The target is a nucleoside diphosphate kinase regulator from Eubacteriales, or possibly one domain of it.

Target sequence: MSRKIYITETDKHKLLKIIDKTKYDQPKNKEILNELEKEINRAVVIAPDQLPGDVISMNSKVLLAFGDEEEEYTLVYPEDADISQNRISVLSPIGTAILGYSEGSVIEWKVPDGIVKITVKKILFQPEASGRYDL

The binder is a nanobody of 116 residues, numbered sequentially along its chain and not by an antibody scheme.

Starting design: QVQLQESGGGLVQAGGSLRLSCVASGRISSDYIMVWFRQAPGKERKFVAAILEDYEEYAESVKGRFTISRDNAKNTVHLQMNSLKPEDTAVYYCHSRKLGRREQYWGKGTQVTVSS

Predicted structure:
């Protein structure tokens, strides 16, 4: 999480608000949420019409590879989460790991059992690239 | 292959509590998503709660009343159900899959009946 990520003004404000509420509601997750908050505050803030189309933004649909298998995921706000349908909350371990990364990135997710490599194979839908600034 | 077995269901009065358990026959590593679903008679199976590592996710209808937890040493997932309502009556299914893999595992279900 040492690389620059890109985020829109709207998503930054929404995410910071949600993080604050979640730290209050779930104090055991406070350290993880503090790290995400730091990354969001360091992010390059870009207008929605200037966001590169190959960057994972909120409500993006992405093709992720875990080793030799690929699966589609949608990165969503917590209120829209359904991990059983691959609608992953930005506050989940996977959502936190991929937000703001570009196509072709290889992201390492550390788990107790080792390191899971996640490759961003393709962004199938990015709201900003489609003119959807109200998502 | 992973086989899942639920237990802990039963008949309980409204306002009561039950604790469901799901034991896995194979090892479930921390990158497995463990999920509880429920299915009321004549209705579609609906998401109840999920856990991935320490991340917990709940359906709005059970938030604040149900708690999912995982004991990796015992290959077990629990669902603590408090303040039960008749609307919670359903067969509860344990579900598991590893991220990025298409293989899915389902338990046979355990009946929870909440009487008014």
């Amino acid at each position: 999480m040492s690389r620059k990520i890109y985020i829109t003004e709207t998503d930054k404000h929404k995410l910071l608000k949600i993080i604050d509420k979640t730290k209050y509601d779930q104090p055991k997750n406070k350290e993880i949420l503090n790290e995400l908050e730091k990354e969001i505050n360091r992010a390059v803030v870009i207008a929605p019409d200037q966001l590169p189309g190959d960057v994972i933004s909120m409500n993006s649909k992405v093709l992720l590879a875990f080793g030799d298998e690929e699966e589609e995921y949608t990165l969503v706000y917590p209120e829209d989460a359904d991990i059983s349908q691959n609608r992953i909350s930005v506050l989940s371990p996977i959502g936190t790991a991929i937000l703001g990364y570009s196509e072709g990135s290889v992201i390492e997710w550390k788990v107790p059992d080792g390191i899971v490599k996640i490759t961003v194979k393709k962004i199938l839908f990015q709201p900003e690239a489609s003119g959807r600034y109200d998502l | 292959q992973v086989q899942l077995q639920e237990s802990g269901g039963g008949l309980v009065q409204a306002g009561g509590s039950l604790r469901l358990s799901c034991v896995a026959s194979g090892r479930i590593s921390s990158d497995y998503i463990m999920v509880w679903f429920r299915q009321a008679p004549g209705k579609e199976r609906k998401f109840v709660a999920a856990i991935l590592e320490d991340y917990e996710e709940y359906a709005e209808s059970v938030k604040g009343r149900f708690t999912i937890s995982r004991d990796n040493a015992k290959n077990t997932v629990h669902l603590q159900m408090n303040s039960l309502k008749p609307e919670d009556t359903a067969v509860y299914y344990c579900h598991s899959r590893k991220l990025g893999r298409r293989e899915q595992y389902w338990g046979k279900g355990t009946q929870v009946t909440v009487s008014s």

The site spans strands, loops and a stretch of helix. It includes the target's nonpolar Phe66, Ile83, Pro93, Ile94, Trp109 and Pro112, and its acidic Asp68, Glu69, Glu71, Asp82 and Asp113. All structures and binding effects described here come from computation, not measurement. Each variant is built on the current lead, the best design up to that point, and compared with it. Every edit is to the binder.

The first variant is E53Q+Y55E, both in CDR2. The binder's Glu53 lies against the target's Trp109 and Pro112, and its Tyr55 against Leu91, Ser92 and Pro93. Predicted binding is greatly reduced, and the starting design remains the current lead. The variant cannot be placed reliably on the target, so its contacts are unknown. Trading an aromatic ring for a carboxylate beside leucine and proline is a plausible cause, but this pair cannot separate the two edits.

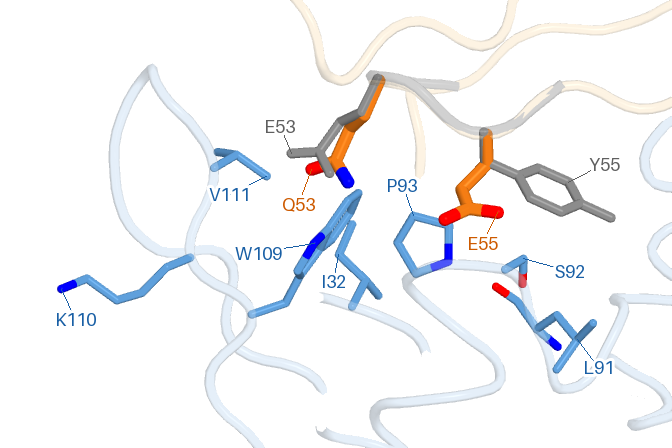
E53Q+Y55E laid onto the earlier design's pose near the target's Pro93 and Trp109, with old side chains in gray, new ones in orange and target residues in blue. Throughout, dashed lines are the polar contacts of just the one model drawn; only those that persist from model to model count as bonds in the text.

R101H changes a CDR3 arginine that rests against the target's Glu69 and forms a salt bridge with it. Predicted binding is essentially unchanged, and the edit is not kept. Histidine still touches Glu69 but makes no salt bridge. The ion pair seems to add little, as is common where water competes for both charges.

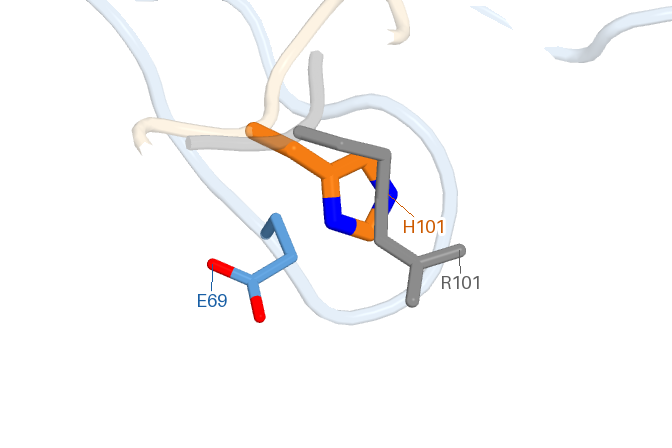
R101H beside the target's Glu69.

E53V replaces the CDR2 glutamate that lies against the target's Trp109 and Pro112. It improves predicted binding, and the variant becomes the current lead. Valine touches the same residues, while in CDR3 Leu99 gains contact with the target's Tyr73 and Arg101 gains a salt bridge to Asp68. A small hydrocarbon side chain probably suits the tryptophan and proline rings better than a polar group, which must give up water to sit there.

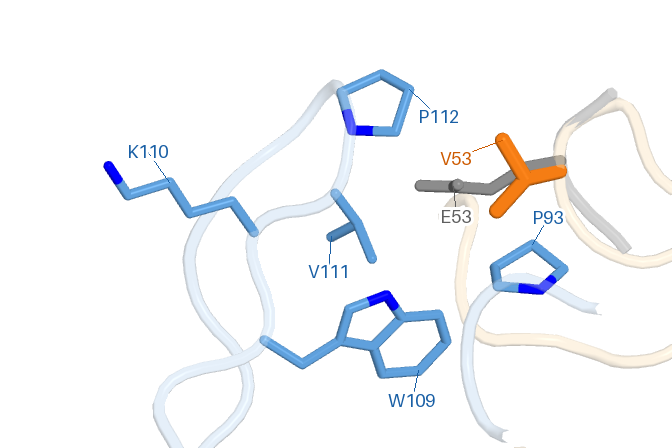
E53V with the target's Pro93, Trp109 and Pro112.

Next comes R102K, at a CDR3 position whose backbone forms a hydrogen bond with the target's Glu69. The swap leaves predicted binding about level, so Arg102 stays. Lysine only grazes Glu69 in this model. It preserves the positive charge and flexibility of arginine, which may be enough beside this acidic strand.

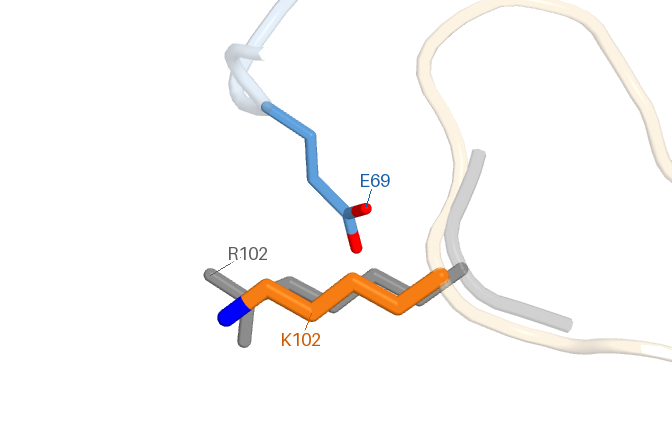
R102K next to the target's Glu69.

S29T+R102F pairs a CDR1 edit with another at that CDR3 position. The binder's Ser29 makes only glancing contact with the target's Asp113, and Arg102 has its backbone bond to Glu69. Predicted binding is reduced, and both edits are dropped. Thr29 sits more fully against Asp113, whereas Phe102 just brushes Glu69 and Glu70. The binder's Gly100 gains a backbone hydrogen bond to Glu71, but its Glu57 comes close to the like-charged Asp82. That repulsion, the branched threonine or the loss of a positive charge among glutamates could each contribute.

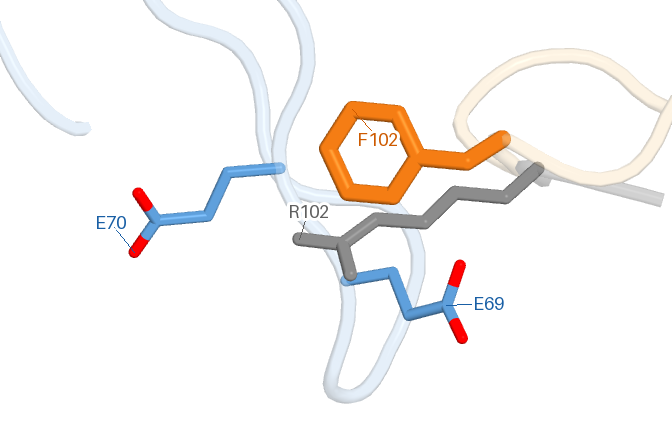
R102F near the target's Glu69 and Glu70.

L52A shortens a CDR2 leucine that contacts the target's Ile83 and Trp109. The result is a large reduction in predicted binding, and Leu52 is retained. Alanine keeps no consistent contact with the target, and the interface shifts around it. The binder's Ser30 loses its backbone hydrogen bond to Asp113, and Glu57 loses both its contact and its hydrogen bond with Ile83. New contacts from Phe37 to the target's Asp82, and from Tyr55 to Asn29 and Ser89, do not compensate. Leucine probably fills a hydrophobic space that sets how the rest of the binder sits.

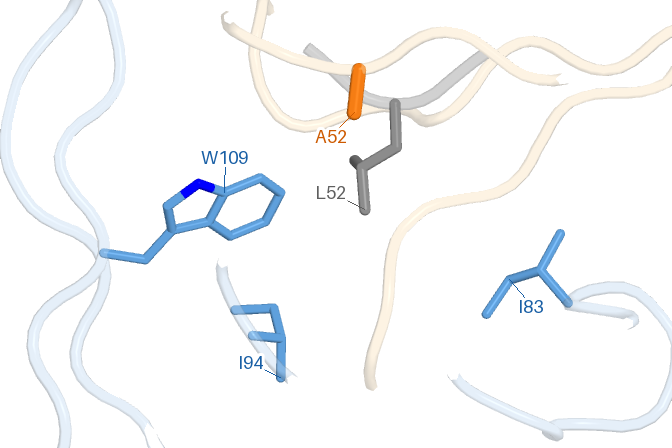
L52A with the target's Ile83, Ile94 and Trp109.

S29G removes the side chain of the CDR1 serine that skims the target's Asp113. Predicted binding is improved, and Gly29 joins Val53 in the current lead. Glycine has just as little contact with Asp113. Elsewhere, the binder's Leu52 now reaches Ile94, while the Leu99 contact with Tyr73 and the Arg101 salt bridge to Asp68 disappear. Local contacts do not explain the gain, though glycine's backbone freedom may let the loop settle more comfortably.

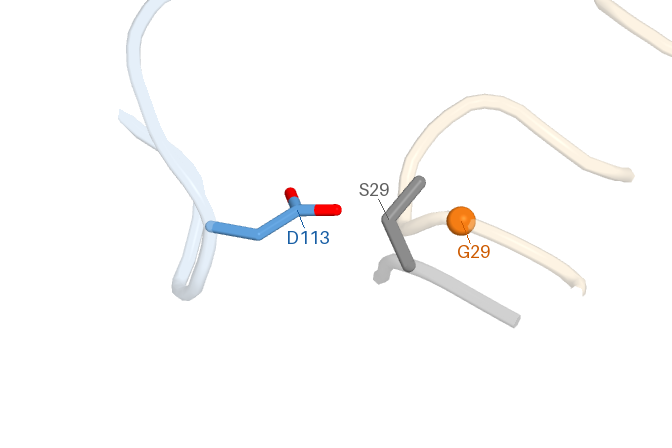
S29G beside the target's Asp113.

Y55H alters the CDR2 tyrosine, which at this stage lies against the target's Ile83, Ser92 and Pro93. This sharply reduces predicted binding, and the current lead stands. Histidine keeps Ser92 and Pro93 but no longer reaches Ile83. Its smaller, more polar ring probably covers this surface less well, so aromatic character alone does not seem sufficient.

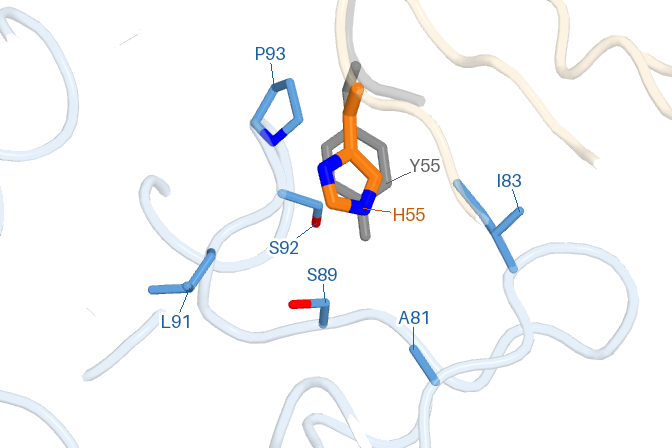
Y55H among the target's Ile83, Ser92 and Pro93.

In I33V, the edited residue is a CDR1 isoleucine touching the target's Ile83. Predicted binding holds roughly steady, and the edit is not adopted. Valine keeps the contact. Both side chains are branched and nonpolar, and the extra carbon of isoleucine appears dispensable.

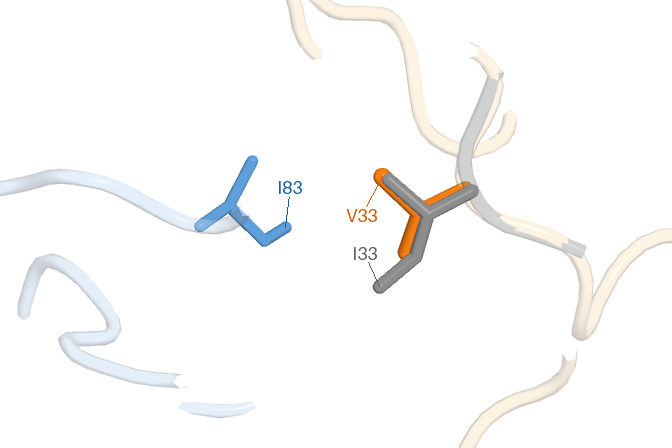
I33V against the target's Ile83.

E57D+R101W changes CDR2 and CDR3 together. The binder's Glu57 contacts the target's Ala81 and Ile83 and forms a hydrogen bond with the Ile83 backbone, while Arg101 rests against Glu69. Predicted binding is much reduced, and neither edit is carried forward. The model finds no dependable placement for this variant. Aspartate may be too short to reach the backbone, or tryptophan too bulky for the acidic edge of the site, but neither is tested alone.

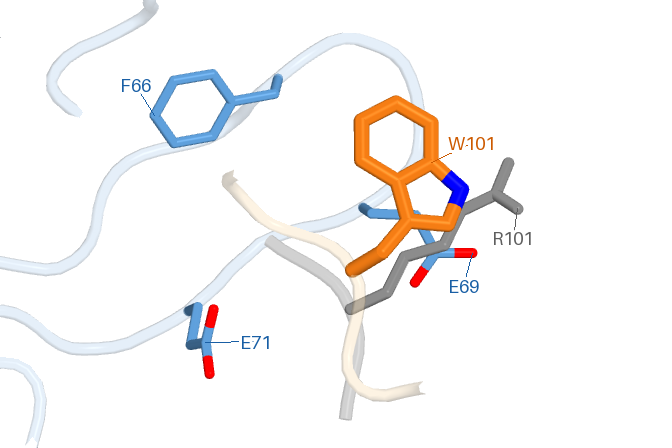
R101W with the target's Phe66, Glu69 and Glu71.

R97K+L99V makes two conservative changes in CDR3. Arg97 forms hydrogen bonds with the target's Asn86 and the backbone of Ile83, and Leu99 sits against Phe66, Ile94 and Trp109. Together the edits improve predicted binding, and both enter the current lead. Lys97 forms a salt bridge with Glu71, as Arg97 does in the starting design, and Val99 keeps the hydrophobic partners of leucine. In CDR1, Ser30 moves from the target's Val111 to Pro112, and Asp31 gains Trp109 and Val116. In CDR2, Val53 loses Trp109 and Tyr55 loses Ile83. The smaller side chains may let the binder seat better, though the credit cannot be divided between them.

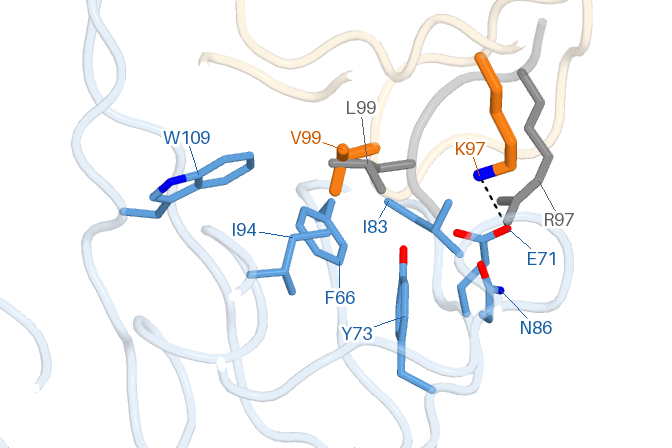
R97K+L99V with the target's Phe66, Glu71, Asn86, Ile94 and Trp109.

V53Q returns to CDR2, where valine now touches the target's Pro93 and Pro112. With glutamine, predicted binding is reduced, so Val53 stays. Gln53 keeps Pro93 but loses Pro112. The backbone hydrogen bond from the binder's Ser30 to Asp113 also goes, as does the contact from Asp31 to Val116. Since valine outperforms both glutamate and neutral glutamine, the preference seems to be for a compact nonpolar group, beyond the mere absence of charge.

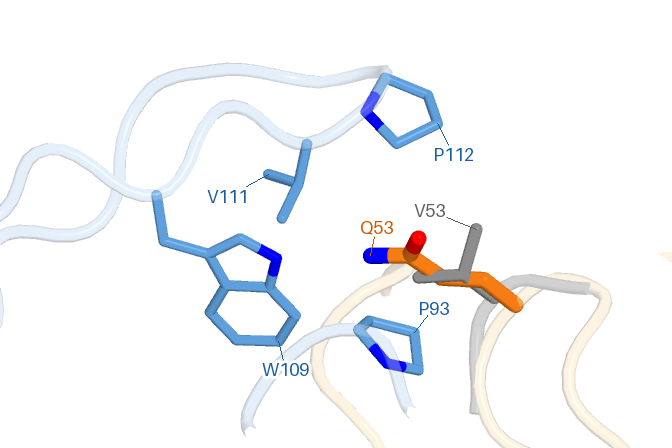
V53Q near the target's Pro93, Trp109 and Pro112.

Y55E is now made alone, replacing a tyrosine that spreads over the target's Ser89, Leu91, Ser92 and Pro93. Predicted binding is greatly reduced, and the edit is discarded. Glutamate touches Ile83 and Ser92 but leaves the rest of that patch, and the binder's Leu52 and Val99 both lose Ile94. As with histidine, a smaller and more polar side chain seems a poor substitute for the broad tyrosine ring. This edit could by itself account for the first variant's loss, although the background differs.

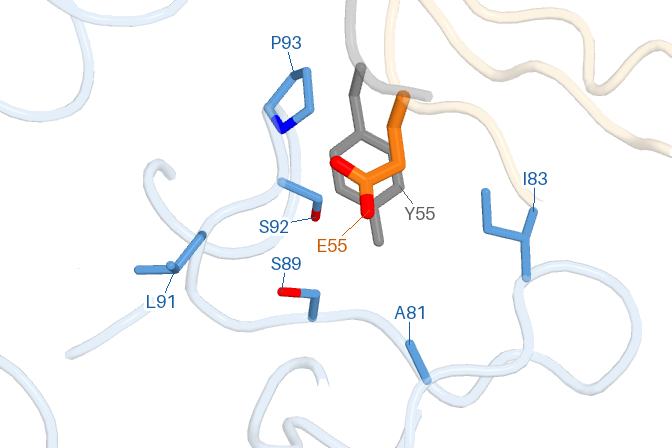
Y55E with the target's Ile83, Ser89, Leu91, Ser92 and Pro93.

S30R+R102Y edits CDR1 and CDR3. The binder's Ser30 touches the target's Pro112 and forms hydrogen bonds with Asp113 through both backbone and side chain, while Arg102 has its backbone bond to Glu69. The pair brings a steep reduction in predicted binding and is not kept. Arg30 lies against Pro112 and Asp113 and retains the backbone bond, but it loses the side-chain bond and forms no salt bridge. The neighboring Asp31 loses Trp109. Tyr102 keeps its backbone bond, rests against Glu69 and adds a hydrogen bond to the Glu70 backbone, yet these contacts do not rescue the variant. Crowding at position 30 or the lost charge at 102 could be responsible.

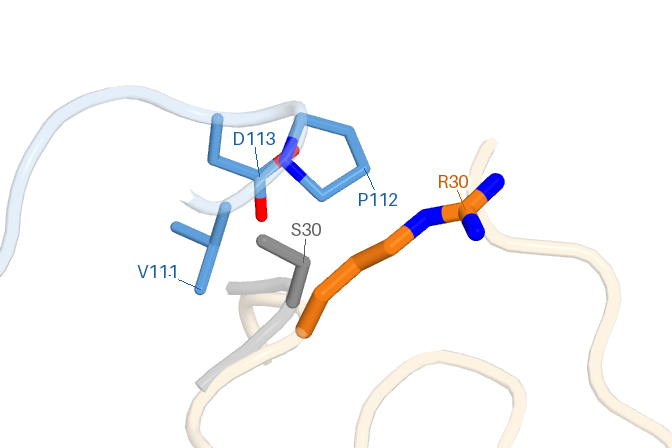
S30R beside the target's Val111, Pro112 and Asp113.

R102K is tried on the current lead, where the arginine backbone still bonds to the target's Glu69. Predicted binding is about the same, and arginine is retained. This time lysine preserves the backbone bond, and the binder's Tyr55 regains Ile83. A main-chain interaction needs no particular side chain, which may explain why either basic residue serves.

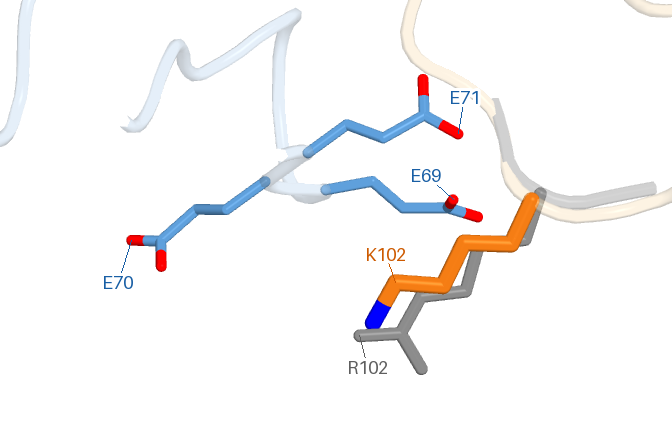
R102K along the target's Glu69, Glu70 and Glu71.

R101H is also revisited. Here Arg101 rests against the target's Glu69, forms salt bridges with Asp68 and Glu69, and donates a hydrogen bond to the Phe66 backbone. Predicted binding shows no real change, and the current lead stands. Histidine keeps only the contact with Glu69. Those polar interactions look substantial in the structure, but they probably do little more than repay the cost of displacing water.

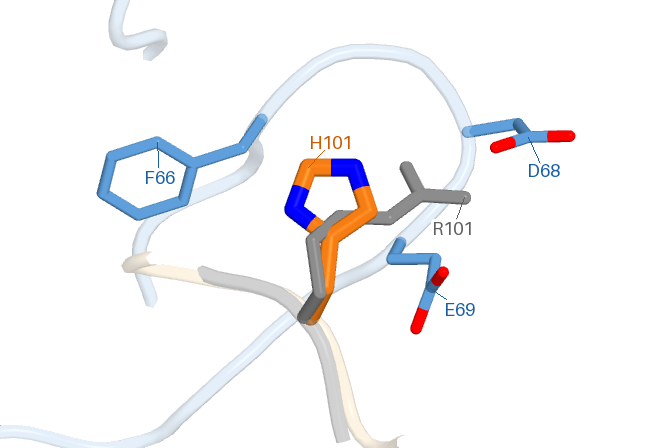
R101H with the target's Phe66, Asp68 and Glu69.

The best design overall is S29G+E53V+R97K+L99V. Its predicted binding is greatly improved over the starting design, and its interface is modelled with confidence.

Final design: QVQLQESGGGLVQAGGSLRLSCVASGRIGSDYIMVWFRQAPGKERKFVAAILVDYEEYAESVKGRFTISRDNAKNTVHLQMNSLKPEDTAVYYCHSKKVGRREQYWGKGTQVTVSS

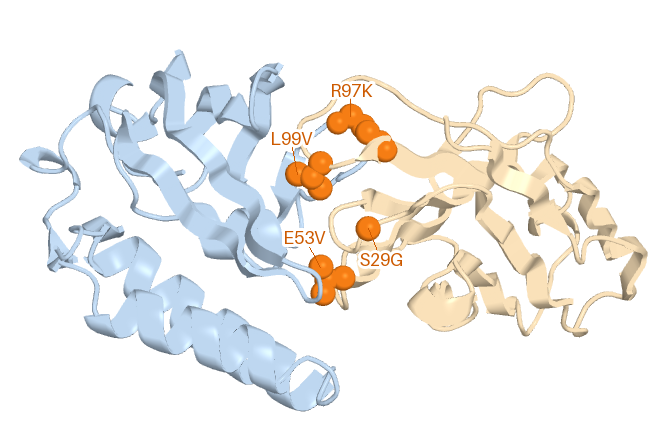
The whole final complex, with the target in pale blue, the binder in pale orange and the side chains that differ from the start as orange spheres.

The predictions favor a binder that covers this target's nonpolar surface with closely fitted side chains, especially from CDR2. Position 52 needs the bulk of leucine against the target's Ile83, Pro93, Ile94 and Trp109. Position 55 favors tyrosine across Ser89, Leu91, Ser92 and Pro93, and position 53 a compact hydrophobe such as valine beside Pro93 and Pro112. In CDR3, the favored pair is Lys97, facing the target's Glu71, and Val99, against Phe66, Ile94 and Trp109. In CDR1, glycine is preferred at 29, and either isoleucine or valine serves at 33.

The binder's Ser30 and Glu57 are worth keeping for their hydrogen bonds to Asp113 and the Ile83 backbone, although each is changed only alongside another edit. The CDR3 residues at the target's acidic edge are more forgiving, accepting histidine at 101 and lysine at 102 with no predicted gain. The predictions argue against shrinking Leu52, replacing Tyr55 with a smaller polar residue, or putting a long polar side chain at 53. Large aromatics at 101 or 102 also call for caution, since every paired variant carrying one has reduced predicted binding.